Interviewer: The target is a NIPSNAP family protein from an unclassified Pseudomonas.

Target sequence: MITCHLKYQIDPYQIEAFEHYSKLWIGIVNRMGGTHHGYFLPAEGASNVAYCLFSFPSLSDYERYRKESETDPECISTFALAQEKRFIVSSERTFLRPVLD

Starting minibinder: DEEVLKRLKEVAEKIAKYFKERGIKVKGIKPSPEEAILAIVLKDGDKYIRIAVNVKTKRIIPIPFSKLSEEQEKFIEELLKQ

This is the structural model for those sequences.
Amino acid sequence: MITCHLKYQIDPYQIEAFEHYSKLWIGIVNRMGGTHHGYFLPAEGASNVAYCLFSFPSLSDYERYRKESETDPECISTFALAQEKRFIVSSERTFLRPVLD
Amino acid sequence: DEEVLKRLKEVAEKIAKYFKERGIKVKGIKPSPEEAILAIVLKDGDKYIRIAVNVKTKRIIPIPFSKLSEEQEKFIEELLKQ
Repeated sequence: MITCHLKYQIDPYQIEAFEHYSKLWIGIVNRMGGTHHGYFLPAEGASNVAYCLFSFPSLSDYERYRKESETDPECISTFALAQEKRFIVSSERTFLRPVLD
Repeated sequence: DEEVLKRLKEVAEKIAKYFKERGIKVKGIKPSPEEAILAIVLKDGDKYIRIAVNVKTKRIIPIPFSKLSEEQEKFIEELLKQ
């Protein structure tokens, strides 16, 4: 099992848009062979940093998911939302071995 | 919101017709009325064409690997202005 950790730098004036975006991706990842562990939005401290975590059975499953997402209309619509609104300033992706239990 | 959904469906139908008349297959359509965004995936032989538009701003949204020609872009831009 492999876990993808995403750290987002977001526009603090568009938290509601990012939250909506987050809910779409939770659904997408879960239907496309992943397990989404959730998004974590600013509560206290920095106003512009958010995180998410999701897992796939392997890196090859993750790569297949990424390739399939390029032609999935819901993924494309969600990418386009972020592109148009620009609530994501930058992101940092790290792949980790989970220790659960 | 219902008015936006009507426009999304109208634009989707006209885009789909334009490409079908040119022998290009429609693989998927996602109208997103809350966002006013329409996403369409097309297949021309072995190549995918990916379209995202906003019907309120009347713009093609730039996305990776869209593969639209200048002529195709102009058709969509004119359609969105109607």

Designer: All structures and binding effects here are computed predictions, not measurements.

Interviewer: The first variant is I37T/I51W. On the binder's strands, Ile37 rests against target Ser77, Ala80 and Leu81, while Ile51 grazes target Ile76.

Designer: It is predicted to diminish binding sharply, so the starting design remains the reference. Thr37 only brushes target Ser77 and Glu84, and Trp51 adds no contact. Lost hydrophobic packing probably matters, though either mutation could contribute.

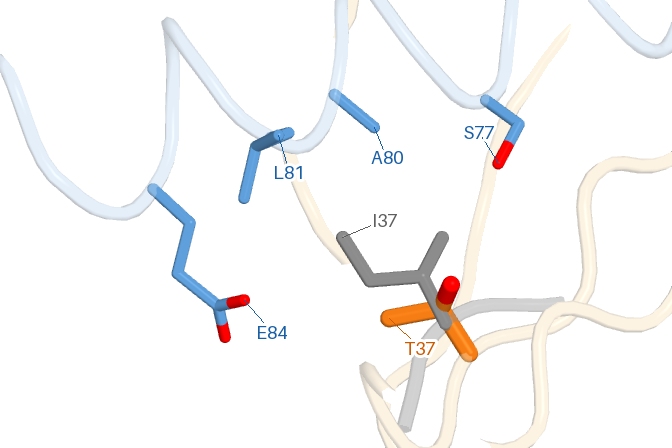
I37T near target Ser77, Ala80 and Leu81, with the old side chain gray, the new one orange and target residues blue. The close-ups each come from a single predicted structure, whose polar contacts are dashed; a bond that most other predictions lack is treated as absent in the text.

Interviewer: What about I37F/V41R? Binder Val41, on Ile37's strand, meets target Thr71 and Pro73.

Designer: This ranks far lower. No reliable pose emerges, so contacts cannot explain it.

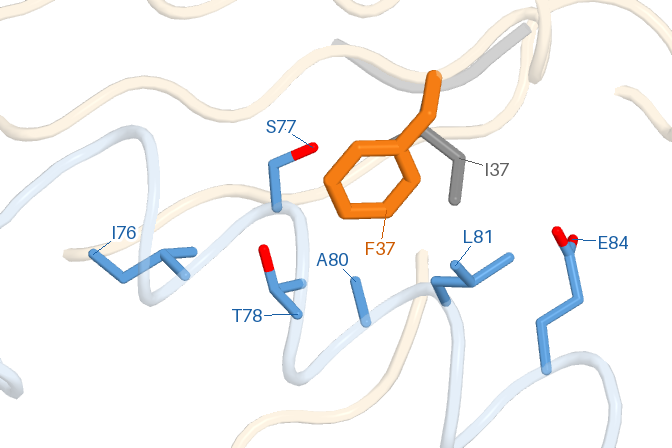
I37F laid onto the reference pose, near target Ser77, Ala80 and Leu81.

Interviewer: And K30H/V41F? Binder Lys30 lies against target Pro73 and Glu74.

Designer: The pair is predicted to be deleterious. His30 keeps both contacts, while Phe41 retains target Thr71 but loses Pro73. The ring may fit less well than a compact valine.

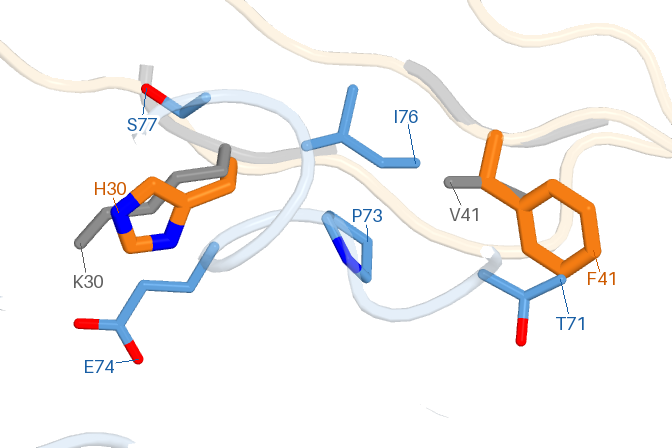
K30H/V41F beside target Thr71, Pro73 and Glu74.

Interviewer: Y48E replaces a strand tyrosine that leans on target Thr71.

Designer: It ranks lower. Glu48 still reaches that threonine, but presumably covers it less well than an aromatic ring.

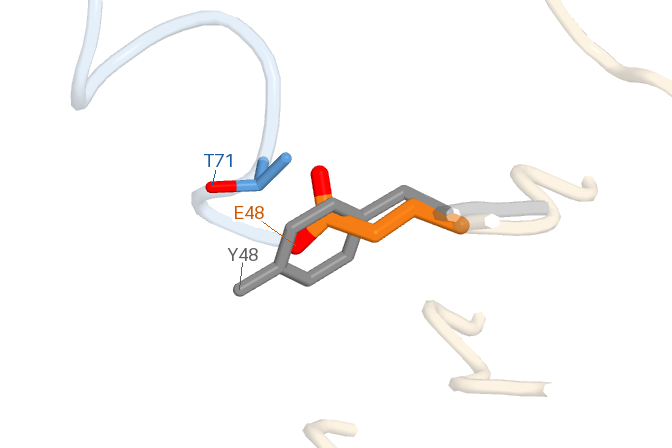
Y48E beside target Thr71.

Interviewer: E35M/I61L alters two binder loops. Glu35 hydrogen-bonds to target His20 and touches Leu81; Ile61 contacts target Ala80, Gln83 and Glu84.

Designer: The combination is predicted to destabilize the complex. Met35 adds target Leu24 but gives up the hydrogen bond, and Leu61 loses target Gln83. Binder Ser32 also loses its bond to target Ser77, while binder Lys27 gains one to the target's Thr71 backbone. The losses apparently outweigh the gains.

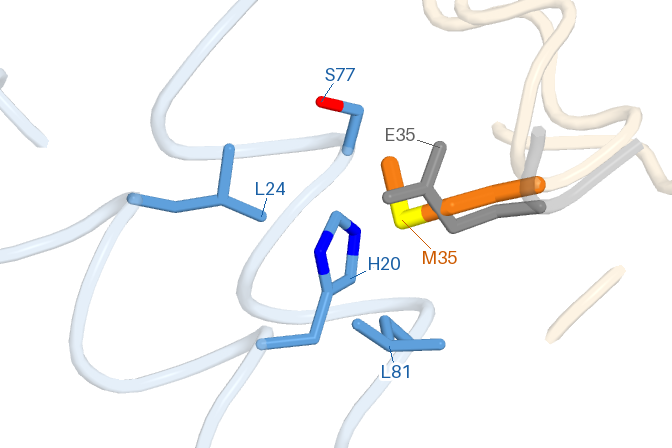
E35M near target His20, Leu24 and Leu81.

Interviewer: K30M/I61L pairs that leucine with replacing the lysine over target Pro73 and Glu74.

Designer: This ranks lower as well. Met30 preserves those contacts, but Leu61 again misses target Gln83, and binder Ile37 and Asn54 lose some packing. Isoleucine's shape may suit position 61 better, although I61L never appears alone.

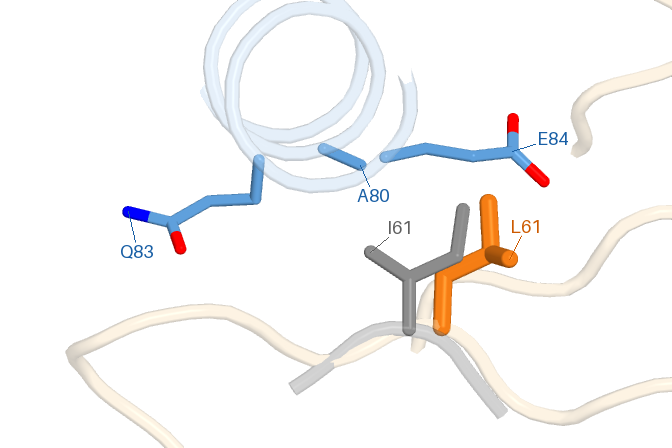
I61L near target Ala80, Gln83 and Glu84.

Interviewer: N54F changes a strand asparagine that hydrogen-bonds to target Glu84.

Designer: A large loss of binding is predicted. Phe54 touches target Ala80 and Glu84 but cannot form that bond. Binder Ser32, Ile37 and Ala39 each lose a contact, suggesting that the ring disturbs the fit, despite a new salt bridge from binder Arg59 to target Glu84.

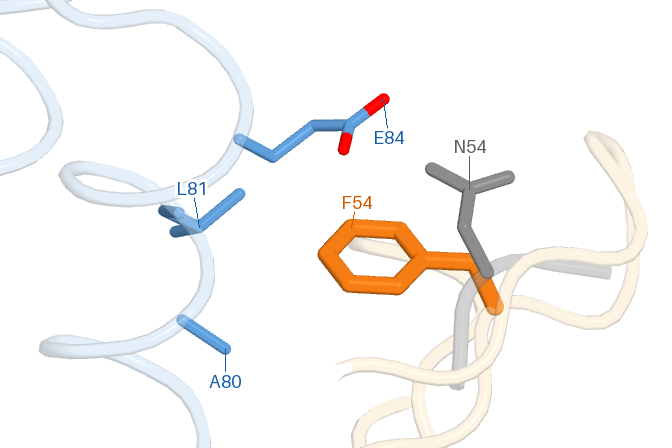
N54F near target Ala80 and Glu84.

Interviewer: How does E35Y/Y48W fare, replacing the glutamate at target His20 and Leu81 and the tyrosine at target Thr71?

Designer: It is predicted to boost binding and becomes the reference. Tyr35 lies against target His20, Leu81 and Lys85, and Trp48 stays on Thr71, though binder Ile37 slips off target Ser77. Larger rings plausibly bury more surface, but the credit cannot be divided.

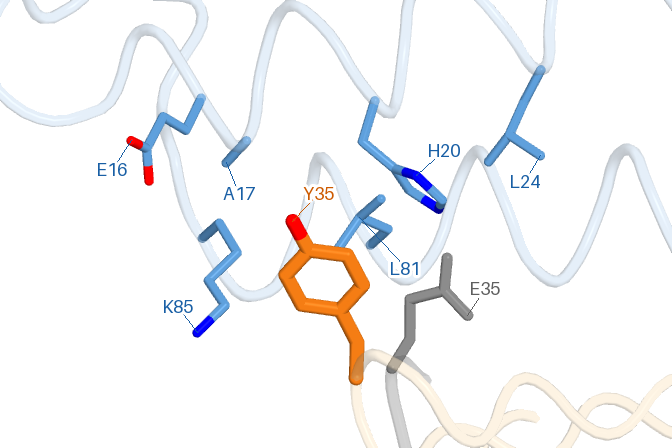
E35Y near target His20, Leu81 and Lys85.

Interviewer: Now T57Q/I61R, in a binder loop. Thr57 hardly reaches target Glu84, while Ile61 covers target Ala80, Gln83 and Glu84.

Designer: The variant ranks much lower. Gln57 gains a hydrogen bond to target Glu84, but Arg61 merely skims that residue, and binder Asn54 stops packing against it. One polar bond seems a poor exchange for the isoleucine's packing.

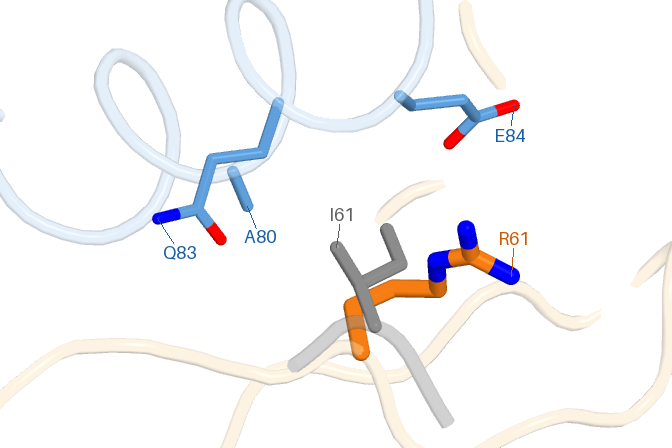
I61R near target Ala80, Gln83 and Glu84.

Interviewer: In I37R/F65M, the outgoing isoleucine touches target Ala80 and Leu81, and the loop phenylalanine touches target Glu70.

Designer: Together they are predicted to be strongly deleterious. Arg37 keeps both contacts, and Met65 adds target Ile76 and Phe79. The contacts don't explain the drop, but a charge on a hydrophobic patch could be costly.

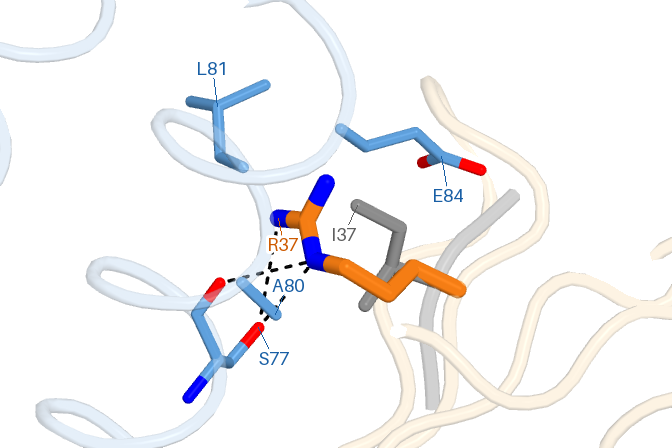
I37R near target Ala80 and Leu81.

Interviewer: I37S/V41W changes that isoleucine again, along with the valine on target Thr71 and Pro73.

Designer: It ranks far below the reference and yields no trustworthy pose. Shrinking one side chain while enlarging the other may spoil the strand's fit, but that is conjecture.

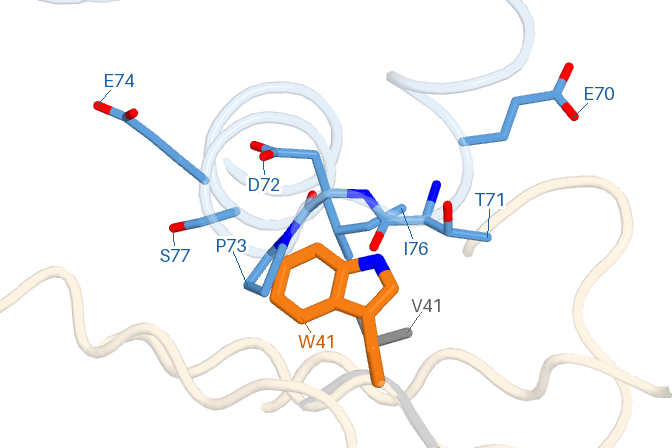
V41W laid onto the reference pose, near target Thr71 and Pro73.

Interviewer: Y35R/W48H replaces the tyrosine on target His20, Leu81 and Lys85 and the tryptophan on target Thr71.

Designer: This is predicted to destabilize the complex greatly. Arg35 hydrogen-bonds to target His20 but loses Lys85, whose like charge may repel it. His48 offers target Thr71 a smaller ring, and a new hydrogen bond there from binder Lys27 does not compensate.

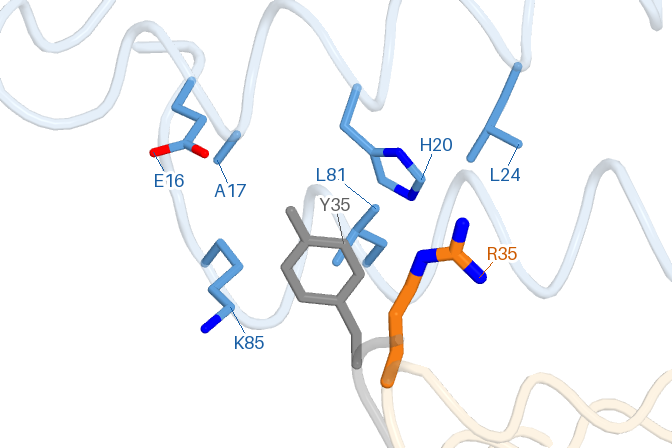
Y35R near target His20, Leu81 and Lys85.

Interviewer: What of F65R, at the phenylalanine beside target Glu70?

Designer: It is predicted to be neutral, so Phe65 stays. Arg65 forms a salt bridge with that glutamate, perhaps too exposed to water to add much.

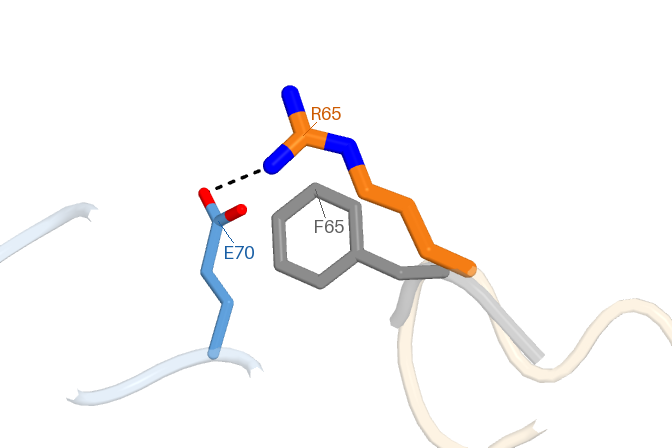
F65R beside target Glu70.

Interviewer: G28E puts a side chain on a strand glycine that scarcely meets target Pro73.

Designer: The prediction is sharply diminished binding. Glu28 contacts the proline and other small gains appear, but binder Ser32 loses its hydrogen bond to target Ser77. Crowding, or repulsion from the target's nearby acidic residues, may be responsible.

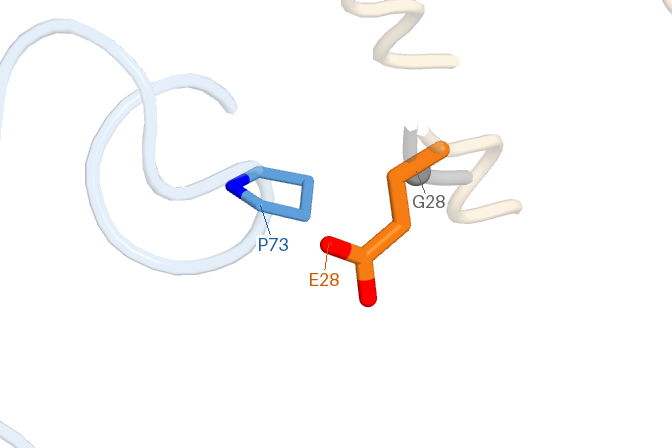
G28E beside target Pro73.

Interviewer: A39V enlarges a strand alanine nestled against target Ile76 and Ser77.

Designer: It ranks lower. Val39 adds target Pro73, and binder Tyr35 hydrogen-bonds to target His20, but binder Lys30 leaves target Glu74. The space probably suits something as small as alanine.

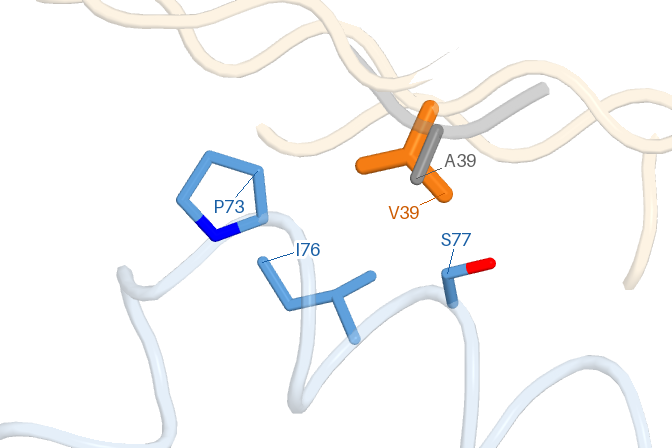
A39V near target Pro73, Ile76 and Ser77.

Interviewer: Y35F/I51K removes the hydroxyl from the ring on target His20, Leu81 and Lys85, and replaces the isoleucine grazing target Ile76.

Designer: The predicted effect is severely deleterious. Both positions keep their contacts, while binder Phe65 leaves target Glu70. That explains little; the missing hydroxyl could matter, or Lys51 could unsettle the binder's fold.

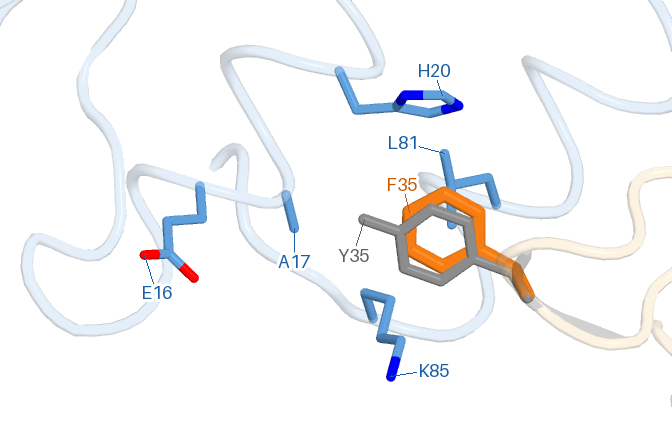
Y35F near target His20, Leu81 and Lys85.

Interviewer: F65E swaps the ring at target Glu70 for an acid.

Designer: The ranking is about the same, and the reference stands. Glu65 makes no lasting contact, and binder Ile61 loses target Gln83. However, binder residues 62 to 64 pick up target Gln83 and Phe79, so the loop seems able to adjust.

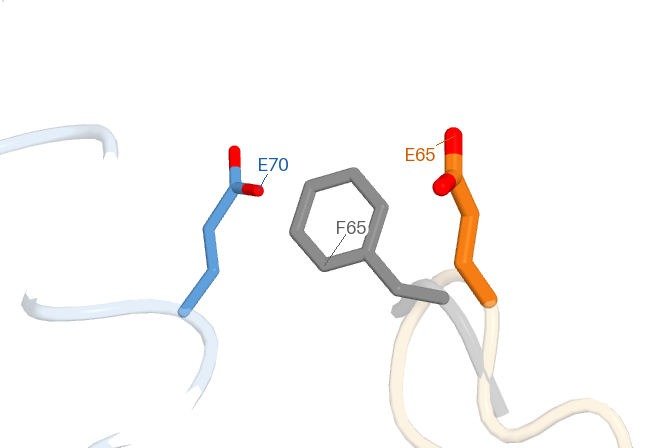
F65E near target Glu70.

Interviewer: S32L replaces the strand serine that hydrogen-bonds to target Ser77.

Designer: It is predicted to be beneficial and is carried into the reference. Leu32 settles against target Leu24 and Ser77. Binder Tyr35 gains a hydrogen bond to target His20, and binder Lys30 and Ile37 gain packing while Asn54 loses some. Hydrophobic contact between two target helices likely outweighs the serine's bond.

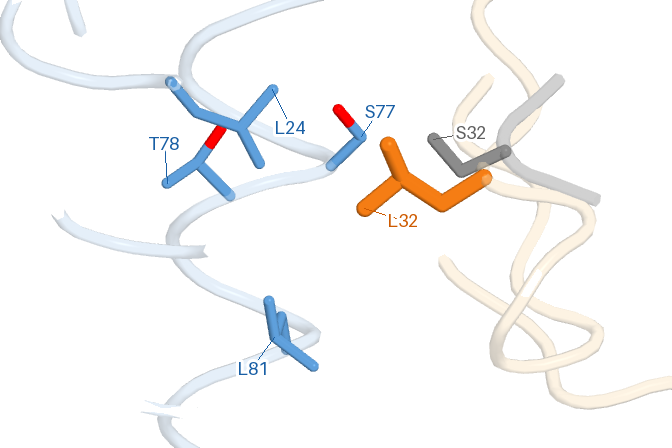
S32L near target Leu24 and Ser77.

Interviewer: E34S shortens a loop glutamate that just brushes target His20.

Designer: Predicted binding is essentially unchanged, so Glu34 remains. Ser34 has no persistent target contact, suggesting this position contributes little.

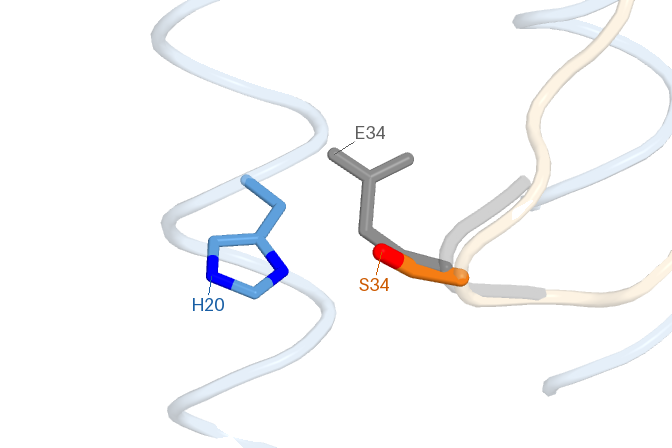
E34S near target His20.

Interviewer: Which design ranks highest overall?

Designer: The one carrying S32L/E35Y/Y48W. It ranks far above the start, with a confidently predicted interface.

Final sequence: DEEVLKRLKEVAEKIAKYFKERGIKVKGIKPLPEYAILAIVLKDGDKWIRIAVNVKTKRIIPIPFSKLSEEQEKFIEELLKQ

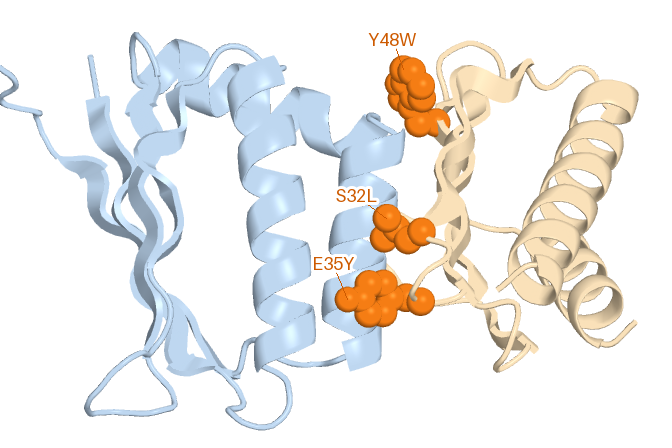
The final complex, with the target pale blue, the binder pale orange and side chains that differ from the start as orange spheres.

Interviewer: What does this target want from a binder?

Designer: The predictions favor well-fitted hydrophobic side chains along the target helix from Pro73 to Lys85. On the binder, that means Ile37 and Ile61 around target Ala80, a small Ala39 against target Ile76 and Ser77, and a compact Val41 at target Thr71 and Pro73. Farther out, they favor binder Leu32 reaching target Leu24, Tyr35 across target His20, Leu81 and Lys85, and a large ring at position 48 over target Thr71. The evidence for positions 35, 37, 41 and 61, and for tryptophan at 48, comes from paired mutations.

Among polar contacts, they favor keeping binder Asn54 bonded to target Glu84. Binder Arg50 bonds to the target's Glu70 backbone in both the starting and final designs, but is never varied. Binder positions 34 and 65 look tolerant.

The predictions argue against added bulk at binder positions 28, 39, 41 and 54, against charges at 37, 48 and 61, and against trading snug packing for an extra polar bond.